# Fitting an antibody to an anti-sigma factor antagonist

How does a binder grip a surface where acidic and basic side chains alternate, next to a nonpolar patch of helix? A charge that complements one residue may repel its neighbour, and burying a polar group costs its contact with water. That is the problem posed by this site on an anti-sigma factor antagonist from Pseudomonadota.

The target sequence: MNIDVDRRDEAIVATVQAPRLDAAQASAFRTALLDVVKDGPTARLVLDLQAVKMIDSSGLGVLVSVLKSMGGRGSIAIAGASAAVQGVFKLTRLDRVFPLHDSVAAALAA

The starting antibody Fv: VH: QVQLVESGGGVAQPGRSLRLSCAASGFTFDKHGMHWVRQAPGKGLEWVAGITSQGEAKYYTDSVKGRFTISRDNSRSTLYLDINSLRAEDTAVYYCARLAFGYGGRGFELWGLGTLVTVSS VL: DIQVTQSPSSLSAFVGDRVTITCRASQGIGYNRNWYQQKPGRAPKLLISSASRLERGVPSRFTASGSGTHFTLTISSLQPEDFATYYCQQRKRGFIRAFGGGTKVDIK

Here is the predicted structure of the unmutated complex.
Amino acid sequence: MNIDVDRRDEAIVATVQAPRLDAAQASAFRTALLDVVKDGPTARLVLDLQAVKMIDSSGLGVLVSVLKSMGGRGSIAIAGASAAVQGVFKLTRLDRVFPLHDSVAAALAA
Amino acid sequence: QVQLVESGGGVAQPGRSLRLSCAASGFTFDKHGMHWVRQAPGKGLEWVAGITSQGEAKYYTDSVKGRFTISRDNSRSTLYLDINSLRAEDTAVYYCARLAFGYGGRGFELWGLGTLVTVSS
Amino acid sequence: DIQVTQSPSSLSAFVGDRVTITCRASQGIGYNRNWYQQKPGRAPKLLISSASRLERGVPSRFTASGSGTHFTLTISSLQPEDFATYYCQQRKRGFIRAFGGGTKVDIK
């Protein structure tokens, strides 16, 4: 899975270049994200989903499992998700776990 | 050699404007958030402003909000502070500073030597 | 908003004395607490980061501790080169930082 990674002092900004985060992509998505966040126990991840058109329960499950792997001191924020993708987070109440932001800039400002 | 060098300080009248510059060298400037910290003569340190590594977000202390603008040019490895509507209480040495790379509870590990701004009538 | 206060504002002590400088925050403190030393006419120098981690080249006589809203810097045996002003600093949120008012240490 293609994830563009920009490691900064304020956060890791990871841009997912795949259009779908579903069961077919879940294993690759998990492996790629675990590699992104393995650097330390206090990682702050800003996940840019601007290219993602669709996410399902398998994709959301990957986010939950990656957050758990970061321990109690890591975090994941979502940036740039479409209204449809944001709706999936809100319907599942995972917007309470993964803060949603309209852009990477908004996520870094929080 | 890793360093930060401020310039652009000087004497100005109240209500005028100044641009401070901070030239960075010896490190990957576009991977670091940057900050301005000031110190009035005989007083303590005050954090003034910060900017993310790509300029996506900017932060200011309340007393300068709306008057100061932090910006950066990563192609020139330069940080800026535009100080508008100068007031007497803006008189200070202005430092640019950088946090250590990474995450967690990190302090300002790299400082410039500062540039003095004096606001007088 | 998080207020940080530092005490004392100044102190005088003999070489060899134990010196303690205190900071208090108006809200609970995480591990993003730092201490700086500043000598006249010079930029601040980071001594301690991440609540208690000594920076490279900082003597072991410097220690930091604290929990909740209270944190301290201790110099176990004051040396002539420790004549300086000391600042605590805490992260408020994001990039926003707060410094204590400073403590000037004079050697008798």

Every structure and binding effect described here is computed, and none is measured. H: and L: mark the binder's heavy and light chains, each numbered sequentially, while unprefixed residues belong to the target.

The site comprises a strand carrying D6, R7 and R8, a loop carrying D9 and E10, and a helix carrying A105, L108 and A109. Each trial modifies the incumbent, the best design so far, and is compared with it.

## Trial 1: H:E56->Y

Is predicted binding worse or better with H:E56->Y?

Result: Worse. In CDR-H2, H:E56 forms a salt bridge with R8 and rests against A105 and L108, although it lies near the like-charged E10. The tyrosine variant yields no reliable pose. Losing the charge that pairs with R8 is a plausible cause.

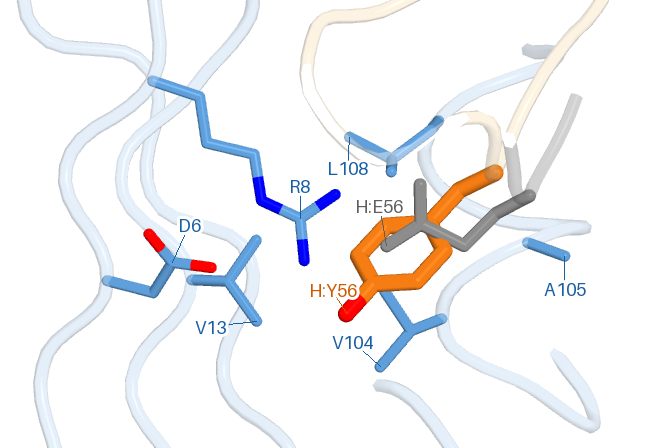
H:E56->Y laid onto the earlier design's pose near R8, A105 and L108, with the old side chain gray, the new one orange and target residues blue. Each close-up shows one of several predicted models, with close polar atoms joined by dashes; only those that persist from model to model count as bonds in the text.

## Trial 2: H:E56->Q

Is H:E56->Q expected to damage the interface?

Result: Yes, binding likely suffers, and again the binder cannot be placed with confidence. Glutamine keeps roughly the shape of glutamate without its charge. This suggests that attraction to R8 outweighs any repulsion from E10.

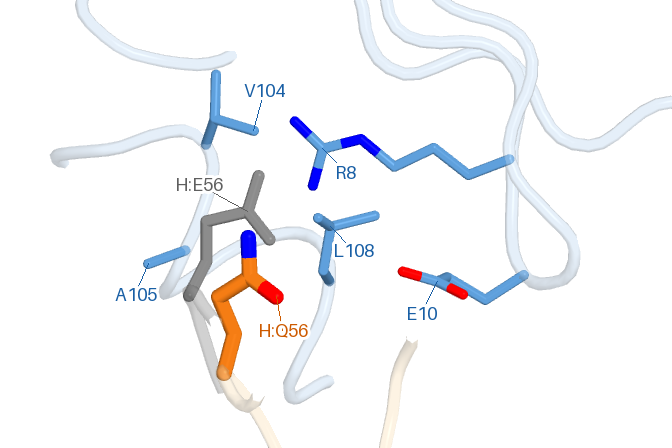
H:E56->Q beside R8, E10, A105 and L108.

## Trial 3: H:L99->R

Is computed binding lower or higher after H:L99->R?

Result: Higher, and this variant becomes the incumbent. The CDR-H3 leucine only grazes D9. Arginine forms a salt bridge with it and hydrogen bonds to its backbone. A long, positive hydrogen-bond donor appears to suit this acidic loop better than a hydrocarbon does.

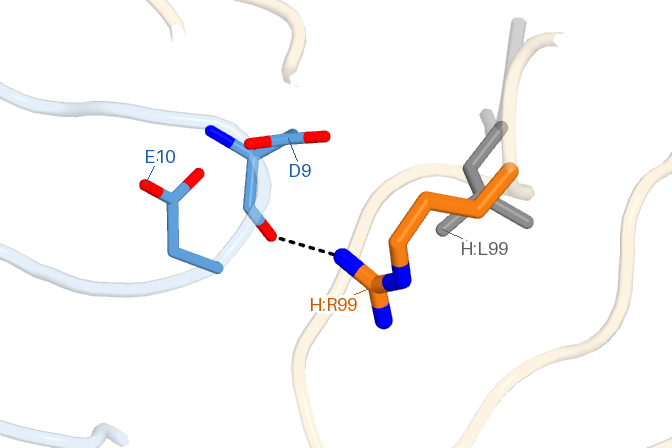
H:L99->R with D9 and E10.

## Trial 4: H:R99->Q

Could H:R99->Q boost predicted affinity?

Result: No, it likely reduces binding sharply. Where arginine holds both the side chain and backbone of D9, glutamine leaves no dependable pose. Polarity alone seems insufficient, pointing to arginine's charge, reach or both.

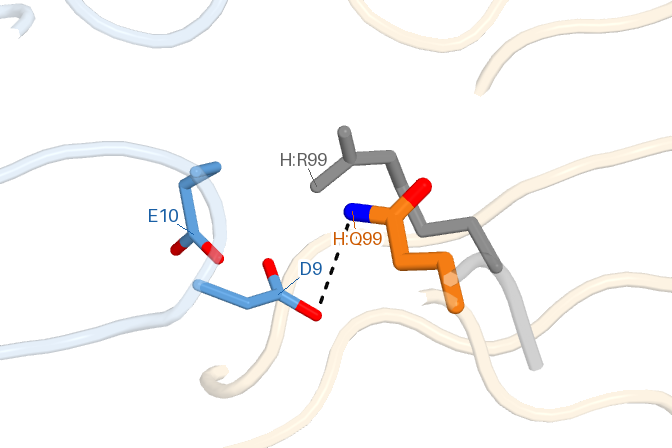
H:R99->Q with D9 and E10.

## Trial 5: H:A57->P and L:F95->W

What is the modelled binding consequence of H:A57->P with L:F95->W?

Result: Greatly reduced binding, with no trustworthy pose. In the incumbent, H:A57 in CDR-H2 just brushes A105, and L:F95 in CDR-L3 lies against E10. Proline could distort its loop and tryptophan could crowd E10, but their effects cannot be separated.

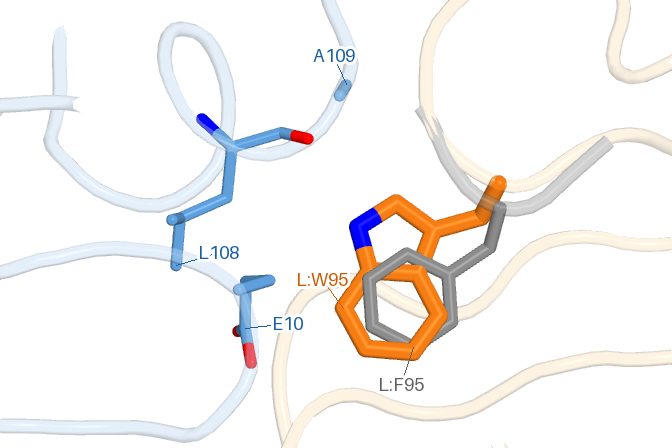
L:F95->W laid onto the earlier design's pose near E10, L108 and A109.

## Trial 6: H:H32->R and H:G33->S

Is predicted binding preserved, improved or reduced following H:H32->R and H:G33->S?

Result: Improved, and both substitutions are carried forward. Like the histidine it replaces in CDR-H1, H:R32 leans against D9, but it also forms a salt bridge. H:S33 keeps glycine's backbone hydrogen bond to D9 and adds one from its hydroxyl. Surrounding the aspartate with donors probably helps, though neither substitution is tested alone.

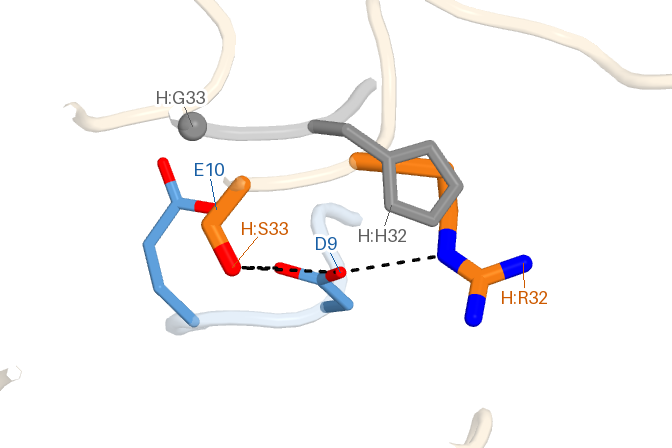
H:H32->R and H:G33->S with D9 and E10.

## Trial 7: H:T52->M and L:G94->W

Do H:T52->M and L:G94->W make modelled binding worse or better?

Result: Worse. Methionine keeps the CDR-H2 threonine's contacts with E10 and L108. In CDR-L3, a glycine that skims A110 becomes a tryptophan pressed against E10. H:Y103 gains contact with T42, but H:S53 loses contact with R8, and H:Y59 loses its packing with A109 and its hydrogen bond to the L108 backbone. The added bulk may shift the binder off these supports.

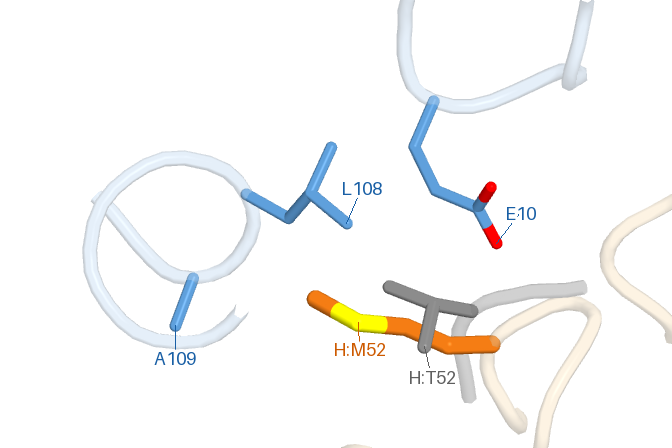
H:T52->M among E10, L108 and A109.

## Trial 8: H:K31->R

Does H:K31->R harm the computed interface?

Result: Yes, binding likely suffers. Both residues at this CDR-H1 position form a salt bridge with D6 and a backbone-to-backbone hydrogen bond with D9, so the local contacts do not explain the decline. Elsewhere, H:Y103 gains contact with T42 and H:R99 loses its salt bridge with D9, a loss that may contribute.

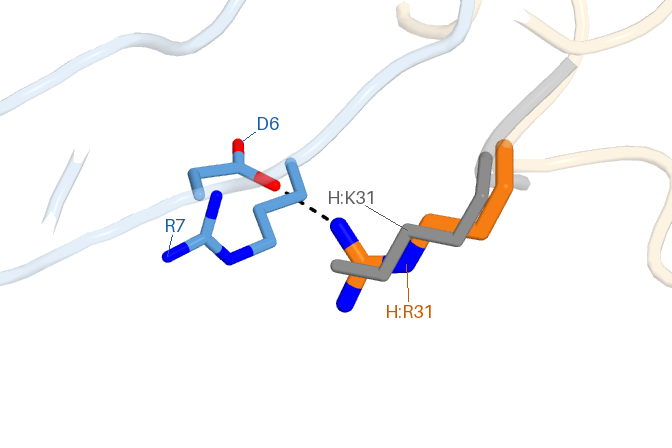
H:K31->R beside D6 and R7.

## Trial 9: H:T52->Y and H:E56->Y

Is predicted binding lower or higher after H:T52->Y and H:E56->Y?

Result: Much lower, and no convincing pose emerges. Aromatic rings replace both the threonine that meets E10 and L108 and the glutamate that pairs with R8. H:E56->Y is already unfavorable alone, so the role of H:T52->Y remains uncertain.

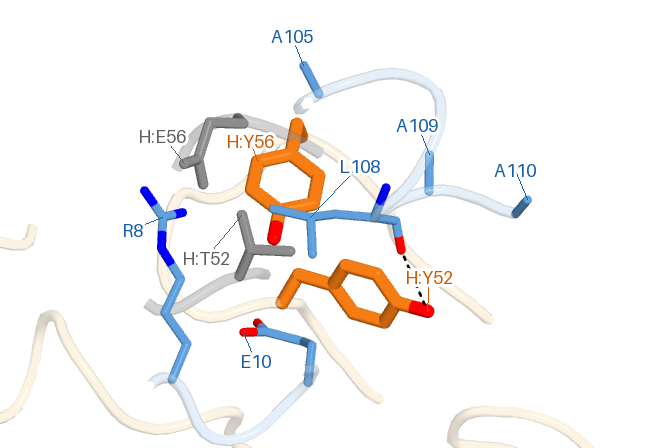
H:T52->Y and H:E56->Y near R8, E10, A105 and L108.

## Trial 10: H:S33->T and H:Y59->W

Could H:S33->T with H:Y59->W strengthen modelled binding?

Result: No, binding likely stays about level, and the incumbent stands. Threonine keeps serine's hydrogen bonds to D9 and adds packing with D9 and E10. In CDR-H2, tryptophan retains contact with A109 but trades tyrosine's hydrogen bond to the L108 backbone for packing against that residue. H:Y103 reaches R44, while H:T52 leaves E10. Gains and losses may cancel.

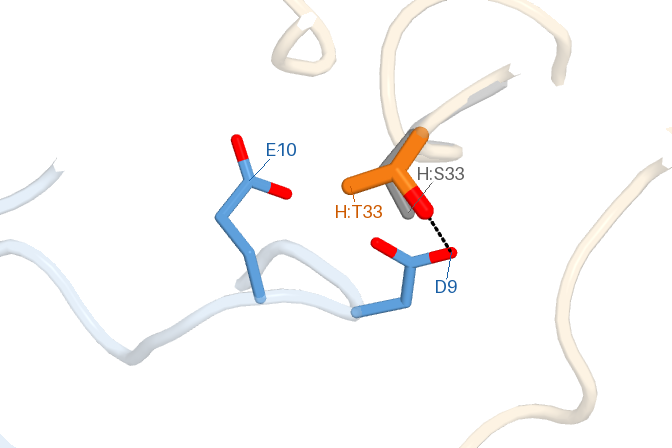
H:S33->T with D9 and E10.

## Trial 11: H:A57->V and H:G102->S

What do H:A57->V and H:G102->S do to computed binding?

Result: They enhance it, and both join the incumbent. Alanine touches A109, whereas valine fits against A105, L108 and A109, as H:E56 gives up its contacts with A105 and L108. In CDR-H3, glycine's faint contact with D9 gives way to a serine with no consistent partner. Valine's nonpolar fit to the helix is the likelier explanation, but an effect of serine on loop shape cannot be excluded.

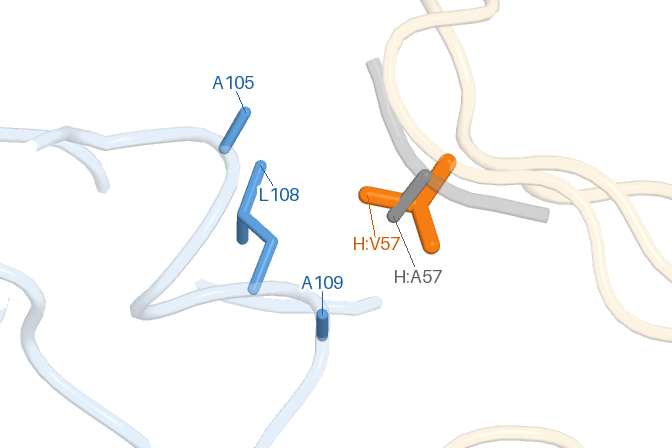
H:A57->V facing A105, L108 and A109.

## Trial 12: H:S53->Y

Is expected binding preserved, improved or reduced following H:S53->Y?

Result: Greatly reduced. In CDR-H2, serine touches R8 and hydrogen bonds to E10 through both backbone and side chain. Tyrosine still touches R8 and bonds to D6, but the E10 bonds disappear. H:K31 also loses its bonds to D6 and D9, and H:T52 its contact with E10. New contacts from H:R99 to E10 and from H:Y103 to R7 and D9 apparently cannot compensate. The ring seems too large for this position.

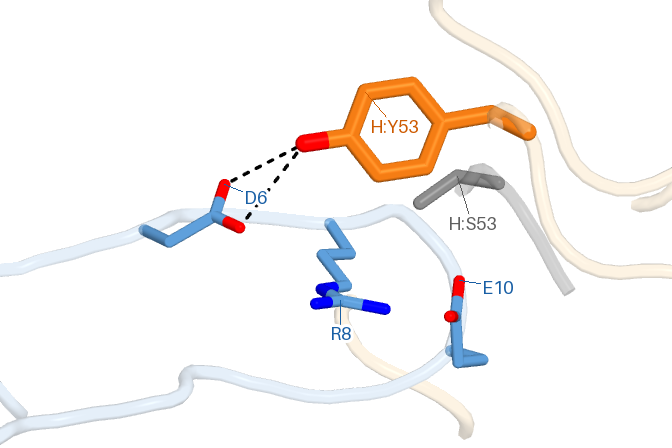
H:S53->Y among D6, R8 and E10.

## Trial 13: H:Y59->R and H:F101->L

Is predicted binding worse or better with H:Y59->R and H:F101->L?

Result: Neither; it is about the same, so the incumbent stays. H:Y59 hydrogen bonds to the backbone of L108 and A109, whereas arginine hardly reaches A109. In CDR-H3, leucine keeps phenylalanine's contact with D9 but not R8. The H:R99 salt bridge with D9 also goes, as do contacts of H:Y103 with G40 and L:Y31 with R73. These losses leave the level outcome unexplained.

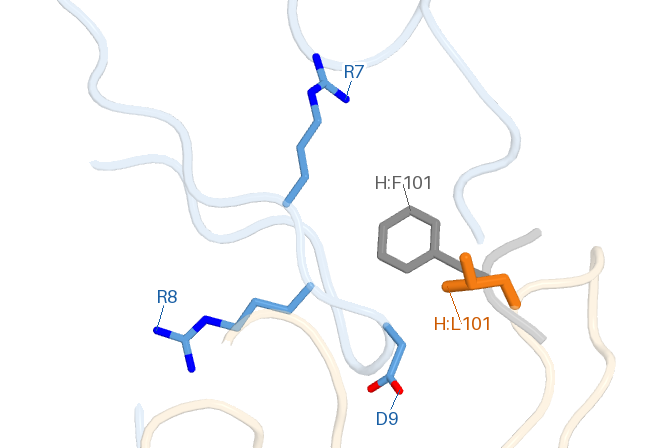
H:F101->L beside R7, R8 and D9.

## Trial 14: H:K31->R and H:T52->D

Are H:K31->R and H:T52->D predicted to damage the interface?

Result: Yes, binding likely suffers severely. H:R31 keeps lysine's bonds to D6 and D9. H:D52 gains a salt bridge with R8 but puts negative charge beside E10, where threonine makes a neutral contact. H:S53 loses contact with R8 and H:Y59 its bond to L108, while H:E56 no longer sits close to E10 and L:G94 gains a backbone bond with A110. Repulsion between H:D52 and E10 may deepen the penalty seen earlier with H:K31->R alone.

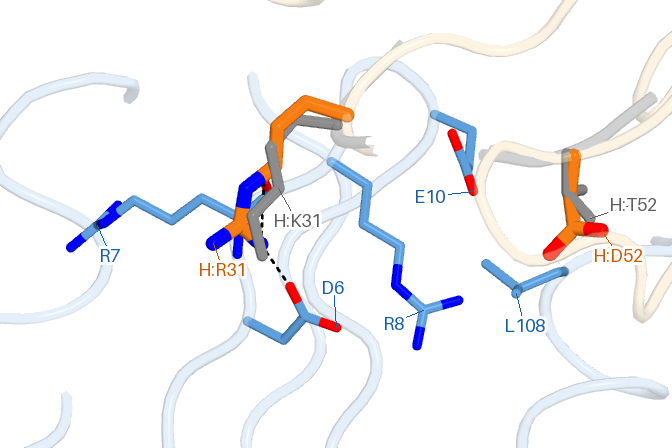
H:K31->R and H:T52->D near D6, R8 and E10.

## Trial 15: H:Q54->K

Is computed binding lower or higher after H:Q54->K?

Result: Higher, and the substitution is kept. The CDR-H2 glutamine simply lies along R8. Lysine preserves that contact and adds a salt bridge with D6, while H:E56 regains contact with A105. Attraction to D6 appears to outweigh the like charge of R8, perhaps because H:E56 partly offsets that charge.

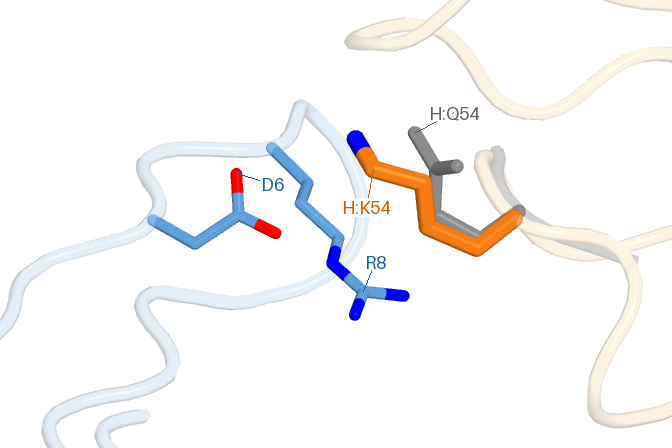
H:Q54->K with D6 and R8.

## The final design

The best design overall: VH: QVQLVESGGGVAQPGRSLRLSCAASGFTFDKRSMHWVRQAPGKGLEWVAGITSKGEVKYYTDSVKGRFTISRDNSRSTLYLDINSLRAEDTAVYYCARRAFSYGGRGFELWGLGTLVTVSS VL: DIQVTQSPSSLSAFVGDRVTITCRASQGIGYNRNWYQQKPGRAPKLLISSASRLERGVPSRFTASGSGTHFTLTISSLQPEDFATYYCQQRKRGFIRAFGGGTKVDIK

It carries H:H32->R, H:G33->S, H:Q54->K, H:A57->V, H:L99->R and H:G102->S. Its interface is modelled with confidence, and it is predicted to bind far better than the starting antibody.

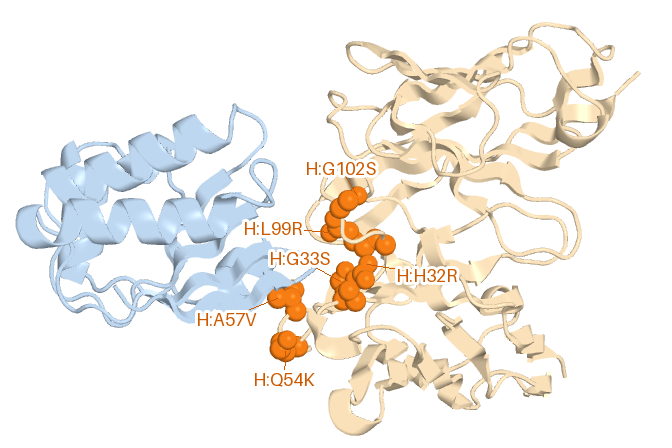
The whole final complex, with the target pale blue, the binder pale orange and side chains that differ from the start as orange spheres.

## What this target wants from a binder

The predictions favor positive charges and hydrogen-bond donors around the target's aspartates. Lysines at H:31 and H:54 pair with D6. Around D9, H:R32 supplies a salt bridge, a small hydroxyl side chain at H:33 supplies a hydrogen bond, and H:R99 holds the backbone, though its own salt bridge is absent from the final model.

They also favor glutamate at H:56 opposite R8, and small polar residues, H:T52 and H:S53, beside E10. Against the helix, the compact, nonpolar H:V57 appears to fit well. H:59 and H:101 seem more tolerant, although each is varied only alongside another substitution.

The predictions argue against neutral side chains at H:56 or H:99, arginine at H:31 and a large ring at H:53. Less certainly, because the evidence comes from paired substitutions, they discourage bulk or negative charge at H:52, proline at H:57 and tryptophan at L:94 or L:95.